# A minibinder against UPF0473 protein GXX53_01210

The starting design was a 73-residue helical minibinder that lay across the strands of its target, UPF0473 protein GXX53_01210 from a Tissierellia bacterium.

Target sequence: MRDKIVLLDEMGNEVEFEVVMKFGLDDSDYAVLLPVDDLENEMFLRFEIDENGKPILVPLDEYDKEYEVVKETYEEFKRERLQ

Starting design: RRIRRSNDAYDDPRDFALELVDLLARLAPGRGELVARLRRMVEAAEEGEFEEILRILVRHVAEAFPARRRARQ

The two are predicted to dock like this:
């Protein structure tokens, strides 16, 4: 199942957005969560492995340098889609 | 920097949804009943239901997300 949804912009154009996007940067993997009712409030998370070997998602703090890098990477993906 | 995009069309949505439920449990430890209800919903879901289930989970996570909670300290 793909996790994409089709939304309409204010002009009525269909724009496809992933509710969850995953990507890697260097040796780390990240997820972006997109709230359908607040498309400008993306959430950025890092995949980690907990003490038991279980994969978990950990929020990135906006004061973290890593946050800015991940956000810019996501913005580049969005620009590519809107071309 | 090395960027790797994952466009796995076959990501297991149930496993990811369970990771989101576990995240919500960590973000909102006082909401155990909600978390339990959402977990049962994910475990019982059929493949065609996950698009809506992910929207629901992302909304709940957004309500509990640290940036919003941190601003209220």
């Amino acid at each position: 199942m793909r996790d994409k949804i089709v939304l309409l912009d204010e002009m009525g154009n269909e724009v496809e957005f992933e509710v969850v996007m995953k990507f890697g940067l260097d040796d780390s993997d990240y997820a972006v969560l997109l709230p359908v009712d607040d498309l400008e409030n993306e959430m950025f998370l890092r995949f980690e492995i907990d003490e038991n070997g279980k994969p978990i998602l950990v929020p990135l703090d906006e004061y973290d340098k890593e946050y800015e890098v991940v956000k810019e990477t996501y913005e580049e993906f969005k620009r590519e889609r809107l071309q | 920097r090395r960027i790797r995009r994952s466009n796995d069309a076959y990501d297991d949505p149930r496993d990811f949804a369970l990771e989101l439920v576990d995240l919500l449990a960590r973000l909102a430890p006082g909401r155990g009943e909600l978390v339990a209800r959402l977990r049962r919903m994910v475990e019982a879901a059929e493949e065609g239901e996950f698009e809506e289930i992910l929207r629901i989970l992302v909304r709940h996570v957004a309500e509990a997300f640290p940036a919003r909670r941190r601003a209220r300290q």

The binder's N-terminal loop ran alongside a target strand, making backbone hydrogen bonds with target K22, G24 and D26. Helix 1 set F16, L20 and L23 against a hydrophobic patch that included target L33, L45, F47 and L57. Helix 3 and the following loop covered target P35 and M43.

All structures and effects on binding here are a prediction model's presumably reasonable guesses, not measurements.

## The N-terminal loop and the interface edges

The first variant combined R5->K, R59->E, V61->A and R68->Q. R5 had rested on target F77 near R81, and V61 on target M43, while R59 and R68 grazed target D37 and N41. Predicted binding after these replacements was greatly reduced, and no reliable pose emerged. The smaller alanine may have left M43 poorly covered.

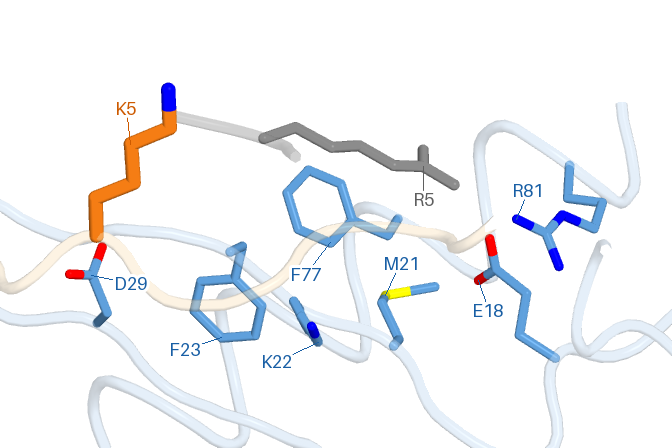
R5->K overlaid on the earlier pose near target F77 and R81, with the old side chain gray, the new one orange and target residues blue. Here and below, any dashes link polar atoms that lie close in one sampled model; the discussion ignores those that don't recur across predictions.

Next came R2->V, D22->Y and R55->Q. Binder R2 had hydrogen-bonded to target D26 and paired with D27, D22 had formed a salt bridge with target K54, and R55 had leaned on target V36. These replacements yielded a far looser predicted binder with no dependable placement. Losing the charge pair with K54 may have contributed.

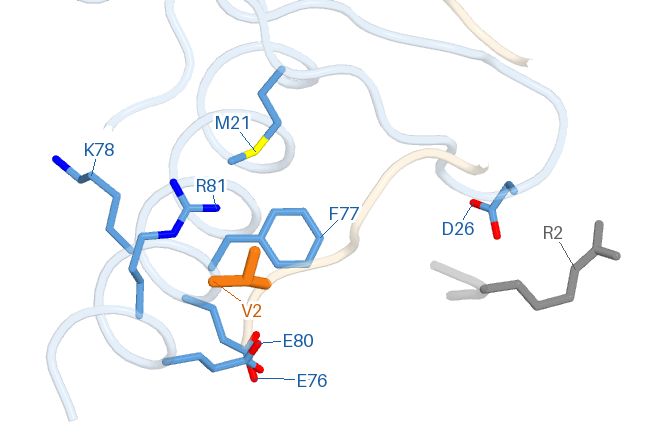
R2->V overlaid on the earlier pose, with target D26 and F77.

R5->F and A9->F changed the arginine lying on target F77 and an alanine with no steady partner. Carrying both, the binder formed a much weaker modelled interaction than the starting design. Its position was uncertain, and the old contacts offered no clear explanation.

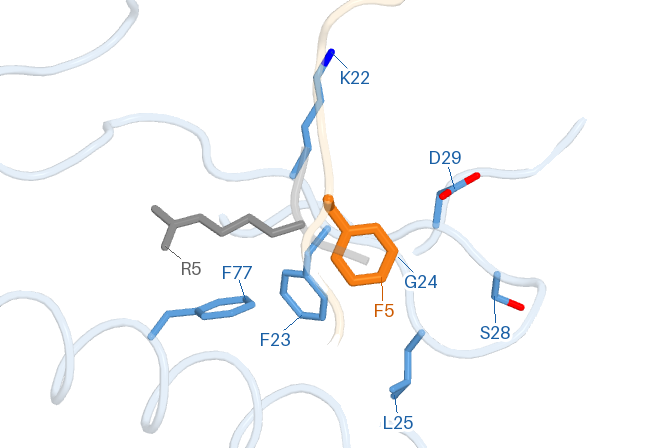
R5->F overlaid on the earlier pose, with target F23 and F77.

## The helices around target L33 and M43

A62->L and F65->D altered neighbours on target M43. A62 had also touched target P35, and F65 target L45 and P59. Predicted binding improved, and this became the best design so far. L62 kept the alanine's partners and reached target L33, while D65 retained only M43. Binder V61 also gained target L33, and L20 gained target L57. Fuller hydrophobic packing around L33 plausibly outweighed the lost aromatic contacts, though neither replacement was tested alone.

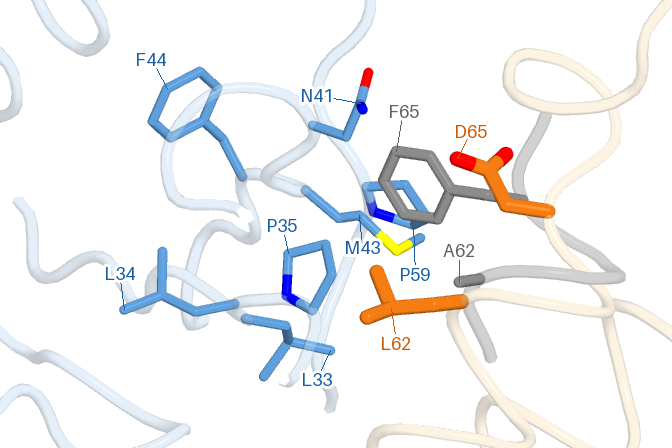
A62->L and F65->D beside target L33, P35 and M43.

Onto that design went E19->N, L20->I, E51->F and D65->N. E19 had touched target P55 and L57, L20 target L33 and L57, E51 target R2, and D65 target M43. The set yielded a binder predicted to be about equivalent and was not kept. F51 spread over target M1 through I5 and V19, I20 and N65 preserved their predecessors' contacts, and N19 lost target P55. Binder L62 also left target L33, so gains and losses may have cancelled.

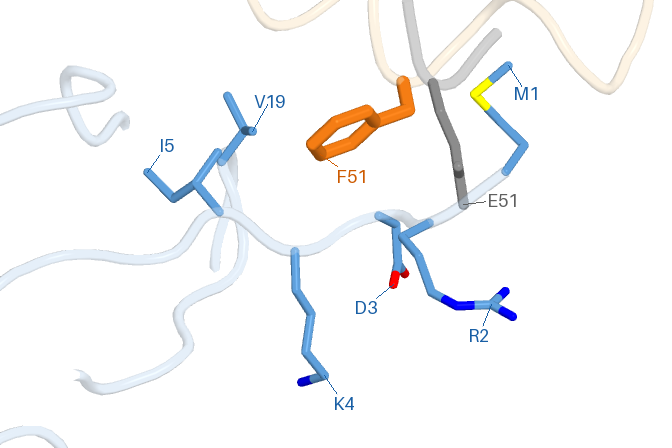
E51->F among target M1 through I5 and V19.

R55->F, V58->I and D65->M replaced residues lying, respectively, on target D3, on V19 and L33, and on M43. With them, the computed interaction was far weaker than that of the best design so far, with no convincing pose. The extra hydrophobic bulk may not have fitted beneath helix 3.

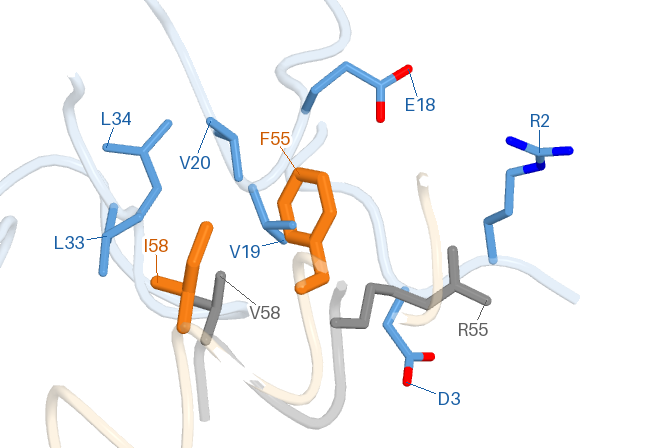
R55->F and V58->I overlaid on the earlier pose, with target D3, V19 and L33.

Another variant brought Y10->D, L23->F, L62->H and R68->K. Y10 had lacked a steady partner, L23 had touched target L45 and P59, L62 target L33, P35 and M43, and R68 had hydrogen-bonded to the target N41 backbone. Predicted binding fell sharply, leaving the pose unresolved. A polar histidine and a bulky phenylalanine may have been poor substitutes at sites that suited leucine.

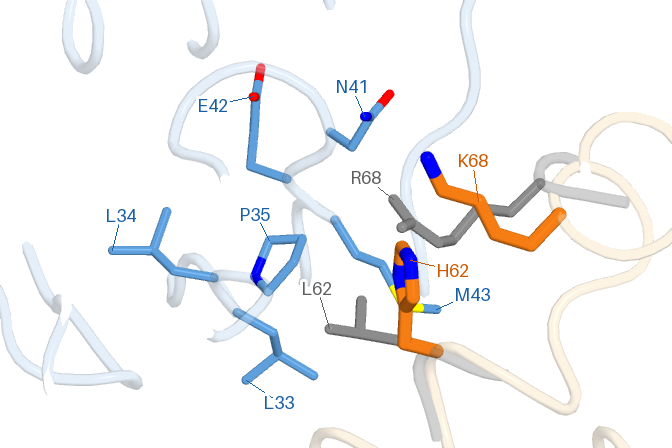
L62->H and R68->K overlaid on the earlier pose, with target P35, N41 and M43.

F16->M, L20->F, D22->K and L62->R came together. F16 had covered target V20, A31, F47 and L57, both leucines had met target L33, and D22 had paired with target K54. The result was a far looser predicted binder that could not be placed reliably. The new lysine probably faced a like charge, and the arginine would have brought charge onto a hydrophobic surface.

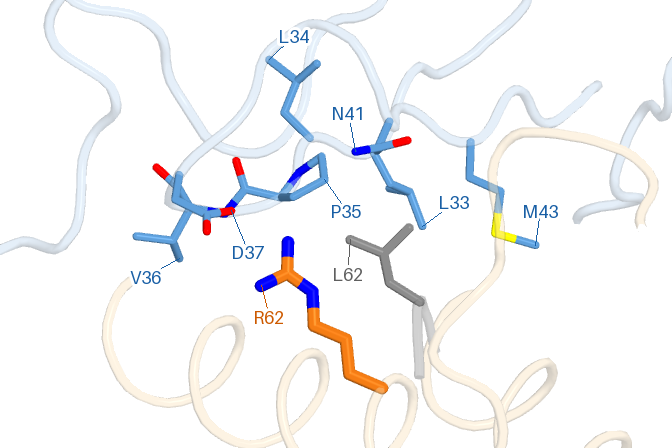
L62->R overlaid on the earlier pose, with target L33, P35 and M43.

## The strand surface around target K22 and F47

Before S6->V, L54->D and R55->A, S6 had only brushed target K22, L54 had grazed target V19, and R55 had rested on target D3. Carrying these replacements, the binder formed a stronger predicted interaction and became the best design so far. V6 lay against target K22, F23, D29 and F47, D54 met target V20, and A55 skimmed target R2 and V19. Binder N7 gained a hydrogen bond to target D29, and Y10 settled on target D29 and F47. Valine favors extended backbones and may have seated the loop, although its share was not isolated.

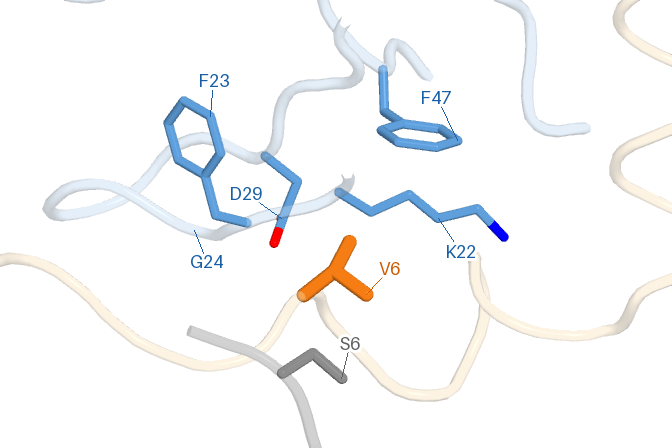
S6->V with the old binder overlaid on the new pose, beside target K22, F23, D29 and F47.

Y10->N, F16->L and E51->D followed. Y10 had by now covered target D29, F47, I49 and P55, F16 had lain on the adjoining patch, and E51 had sat against the like-charged target D3. Modelled binding after these changes was greatly reduced, with no trustworthy pose. Removing both rings probably uncovered the surface around target F47.

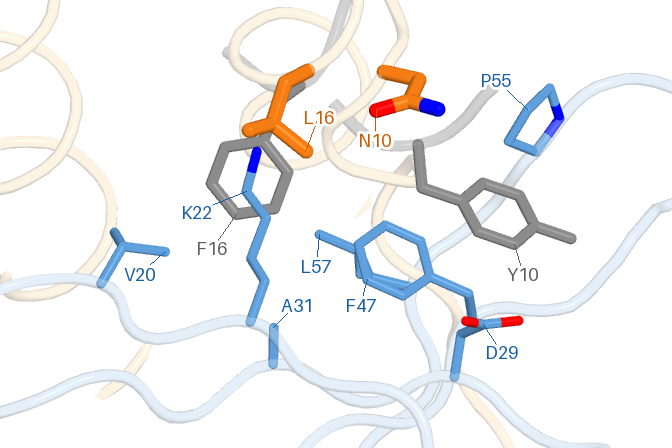
Y10->N and F16->L overlaid on the earlier pose, with target F47, P55 and L57.

The next set was R4->G, F16->A, E51->Q and V61->A. R4 had hydrogen-bonded to the backbone of target G24, D26 and S28 and formed a salt bridge with D29. F16 had covered the target F47 patch, E51 had touched target D3, and V61 target L33 and M43. The set yielded a much looser predicted binder of uncertain placement. Trimming side chains likely weakened the loop and both helices' contacts at once.

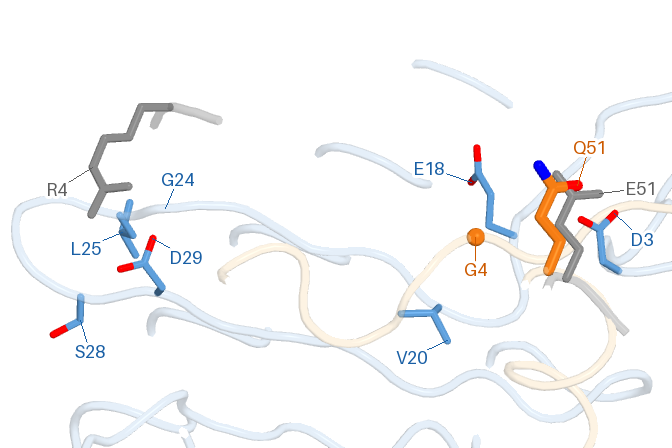
R4->G and E51->Q overlaid on the earlier pose, with target D3, G24 and D29.

R2->N, I3->V, N7->P and E19->M were tried together. Binder R2 and N7 had hydrogen-bonded to target D26 and D29, respectively, while I3 had touched target T73 and F77, and E19 target P55 and L57. The variant's computed interaction was stronger, making it the best design so far. M19 added target F47 and P7 rested on target D29, whereas N2 and V3 made only glancing contacts. Methionine plausibly suited the hydrophobic patch better than glutamate, and proline may have stiffened the loop, but their effects could not be separated.

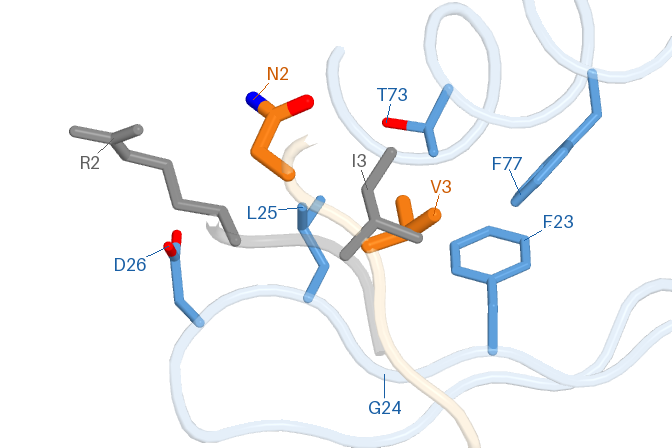
I3->V and R2->N near target L25, D26, T73 and F77.

## The target's G24 to D29 turn and the hydrophobic face

R4->Y and L23->E replaced the arginine holding this turn and the leucine on target L45 and P59. Predicted binding dropped steeply, and no clear pose remained. Tyrosine could not reproduce the salt bridge, and burying glutamate was probably costly.

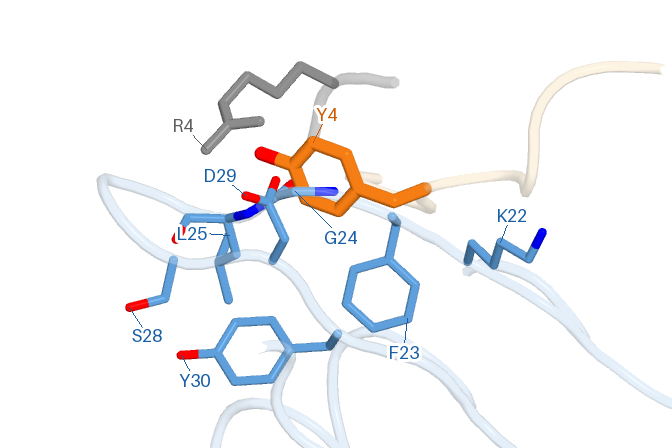
R4->Y overlaid on the earlier pose, with target G24, S28 and D29.

Then came V6->R, M19->W, L20->Y and R68->K. V6 had touched target K22, F23 and D29, M19 and L20 had shared target L57, and R68 had bonded to target N41. These replacements gave a far looser modelled binder without a settled position. Larger side chains at 6, 19 and 20 may have crowded the interface.

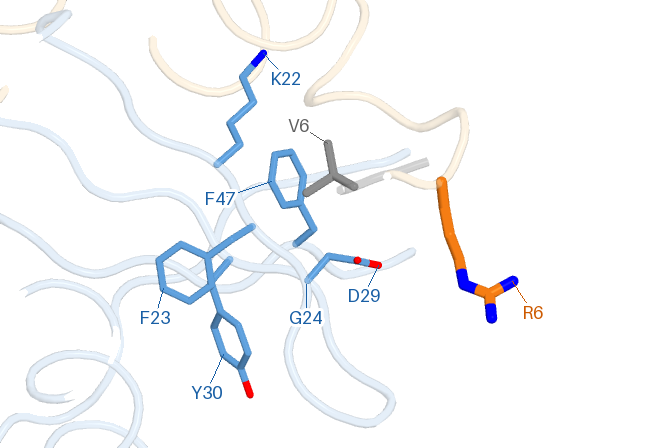
V6->R overlaid on the earlier pose, with target K22, F23 and D29.

R4->M, L23->Q, V58->N and L62->Y changed the arginine at the turn and residues covering target L45, L33 and M43, respectively. Carrying them, the binder formed a far weaker predicted interaction and had no credible pose. The likely problem was mismatched chemistry, with a nonpolar side chain at the acidic turn and polar amides on hydrophobic sites.

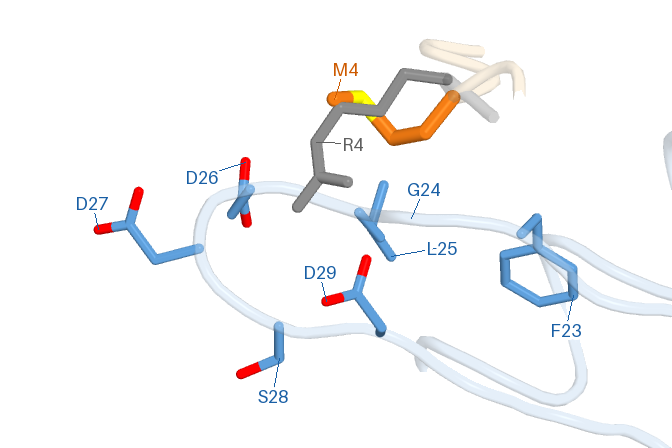
R4->M overlaid on the earlier pose, with target D26, S28 and D29.

R4->T, D22->Q and E52->N replaced the salt-bridge partners of target D29 and K54 and a glutamate grazing target D3. Predicted binding was reduced, and the variant was set aside. T4 kept the backbone pairing with target G24 but lost the bonds to D26, S28 and D29. Q22 merely brushed target I56, N52 had no steady partner, and binder V6 and P7 left target D29. Backbone pairing apparently could not make up for the missing side-chain interactions.

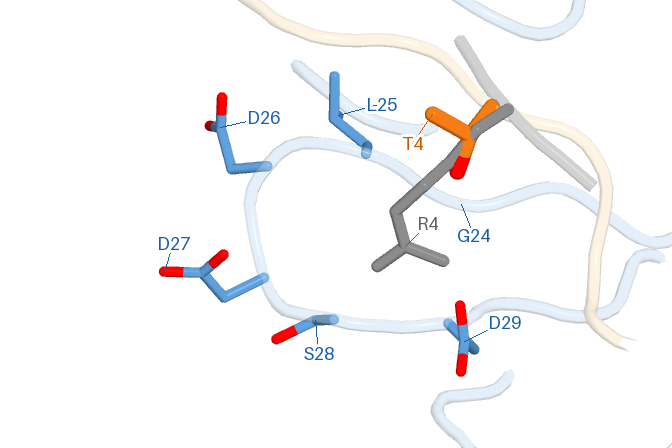
R4->T beside target G24 through D29.

R4->A, L62->P and D65->L altered the arginine at the turn and residues resting on target M43. They yielded a much looser predicted binder with no reliable pose. Alanine could not reach across the turn, and proline probably disturbed helix 3.

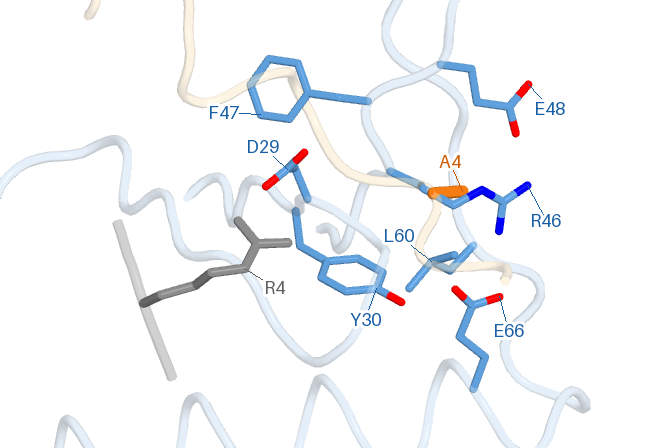
R4->A overlaid on the earlier pose, with target D29 and Y30.

## What the target wants

The best design overall carried A62->L and F65->D, then S6->V, L54->D and R55->A, then R2->N, I3->V, N7->P and E19->M. It was predicted to bind far better than the starting design, with a confidently modelled interface.

Final design: RNVRRVPDAYDDPRDFALMLVDLLARLAPGRGELVARLRRMVEAAEEGEFEEIDAILVRHVLEADPARRRARQ

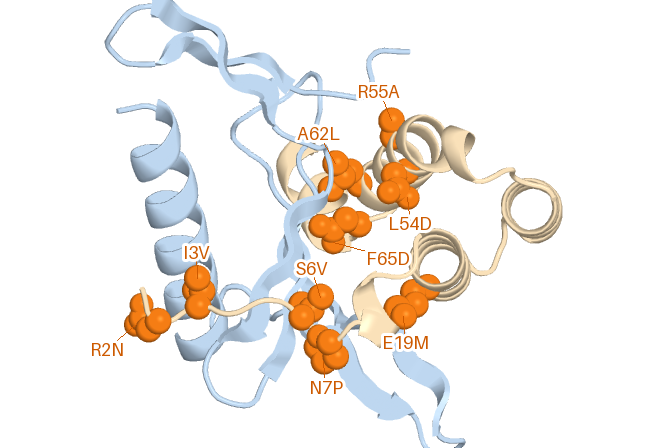
The final complex, with the target pale blue, the binder pale orange and side chains that differ from the start as orange spheres.

Because replacements always came in groups, preferences at single positions remain inferences. In the binder's loop, the predictions favored arginine at 4 for the target's acidic turn, compact valine and proline at 6 and 7, and tyrosine at 10 over target F47. On the helices, they favored hydrophobic F16, M19, L20 and L23 across the target's strands, and aliphatic V58, V61 and L62 around target L33, P35 and M43. At the rim, acidic D11 and D22 complemented target K22 and K54.

The predictions disfavored variants that removed binder R4 or D22, shrank F16 or V61, placed aromatic rings at 20 or 23, or put polar or charged residues at 23, 58 or 62. Simply adding bulk or contacts brought no dependable predicted gain. The favored binder covered the hydrophobic face with well-fitting side chains and held its edges with matching charges.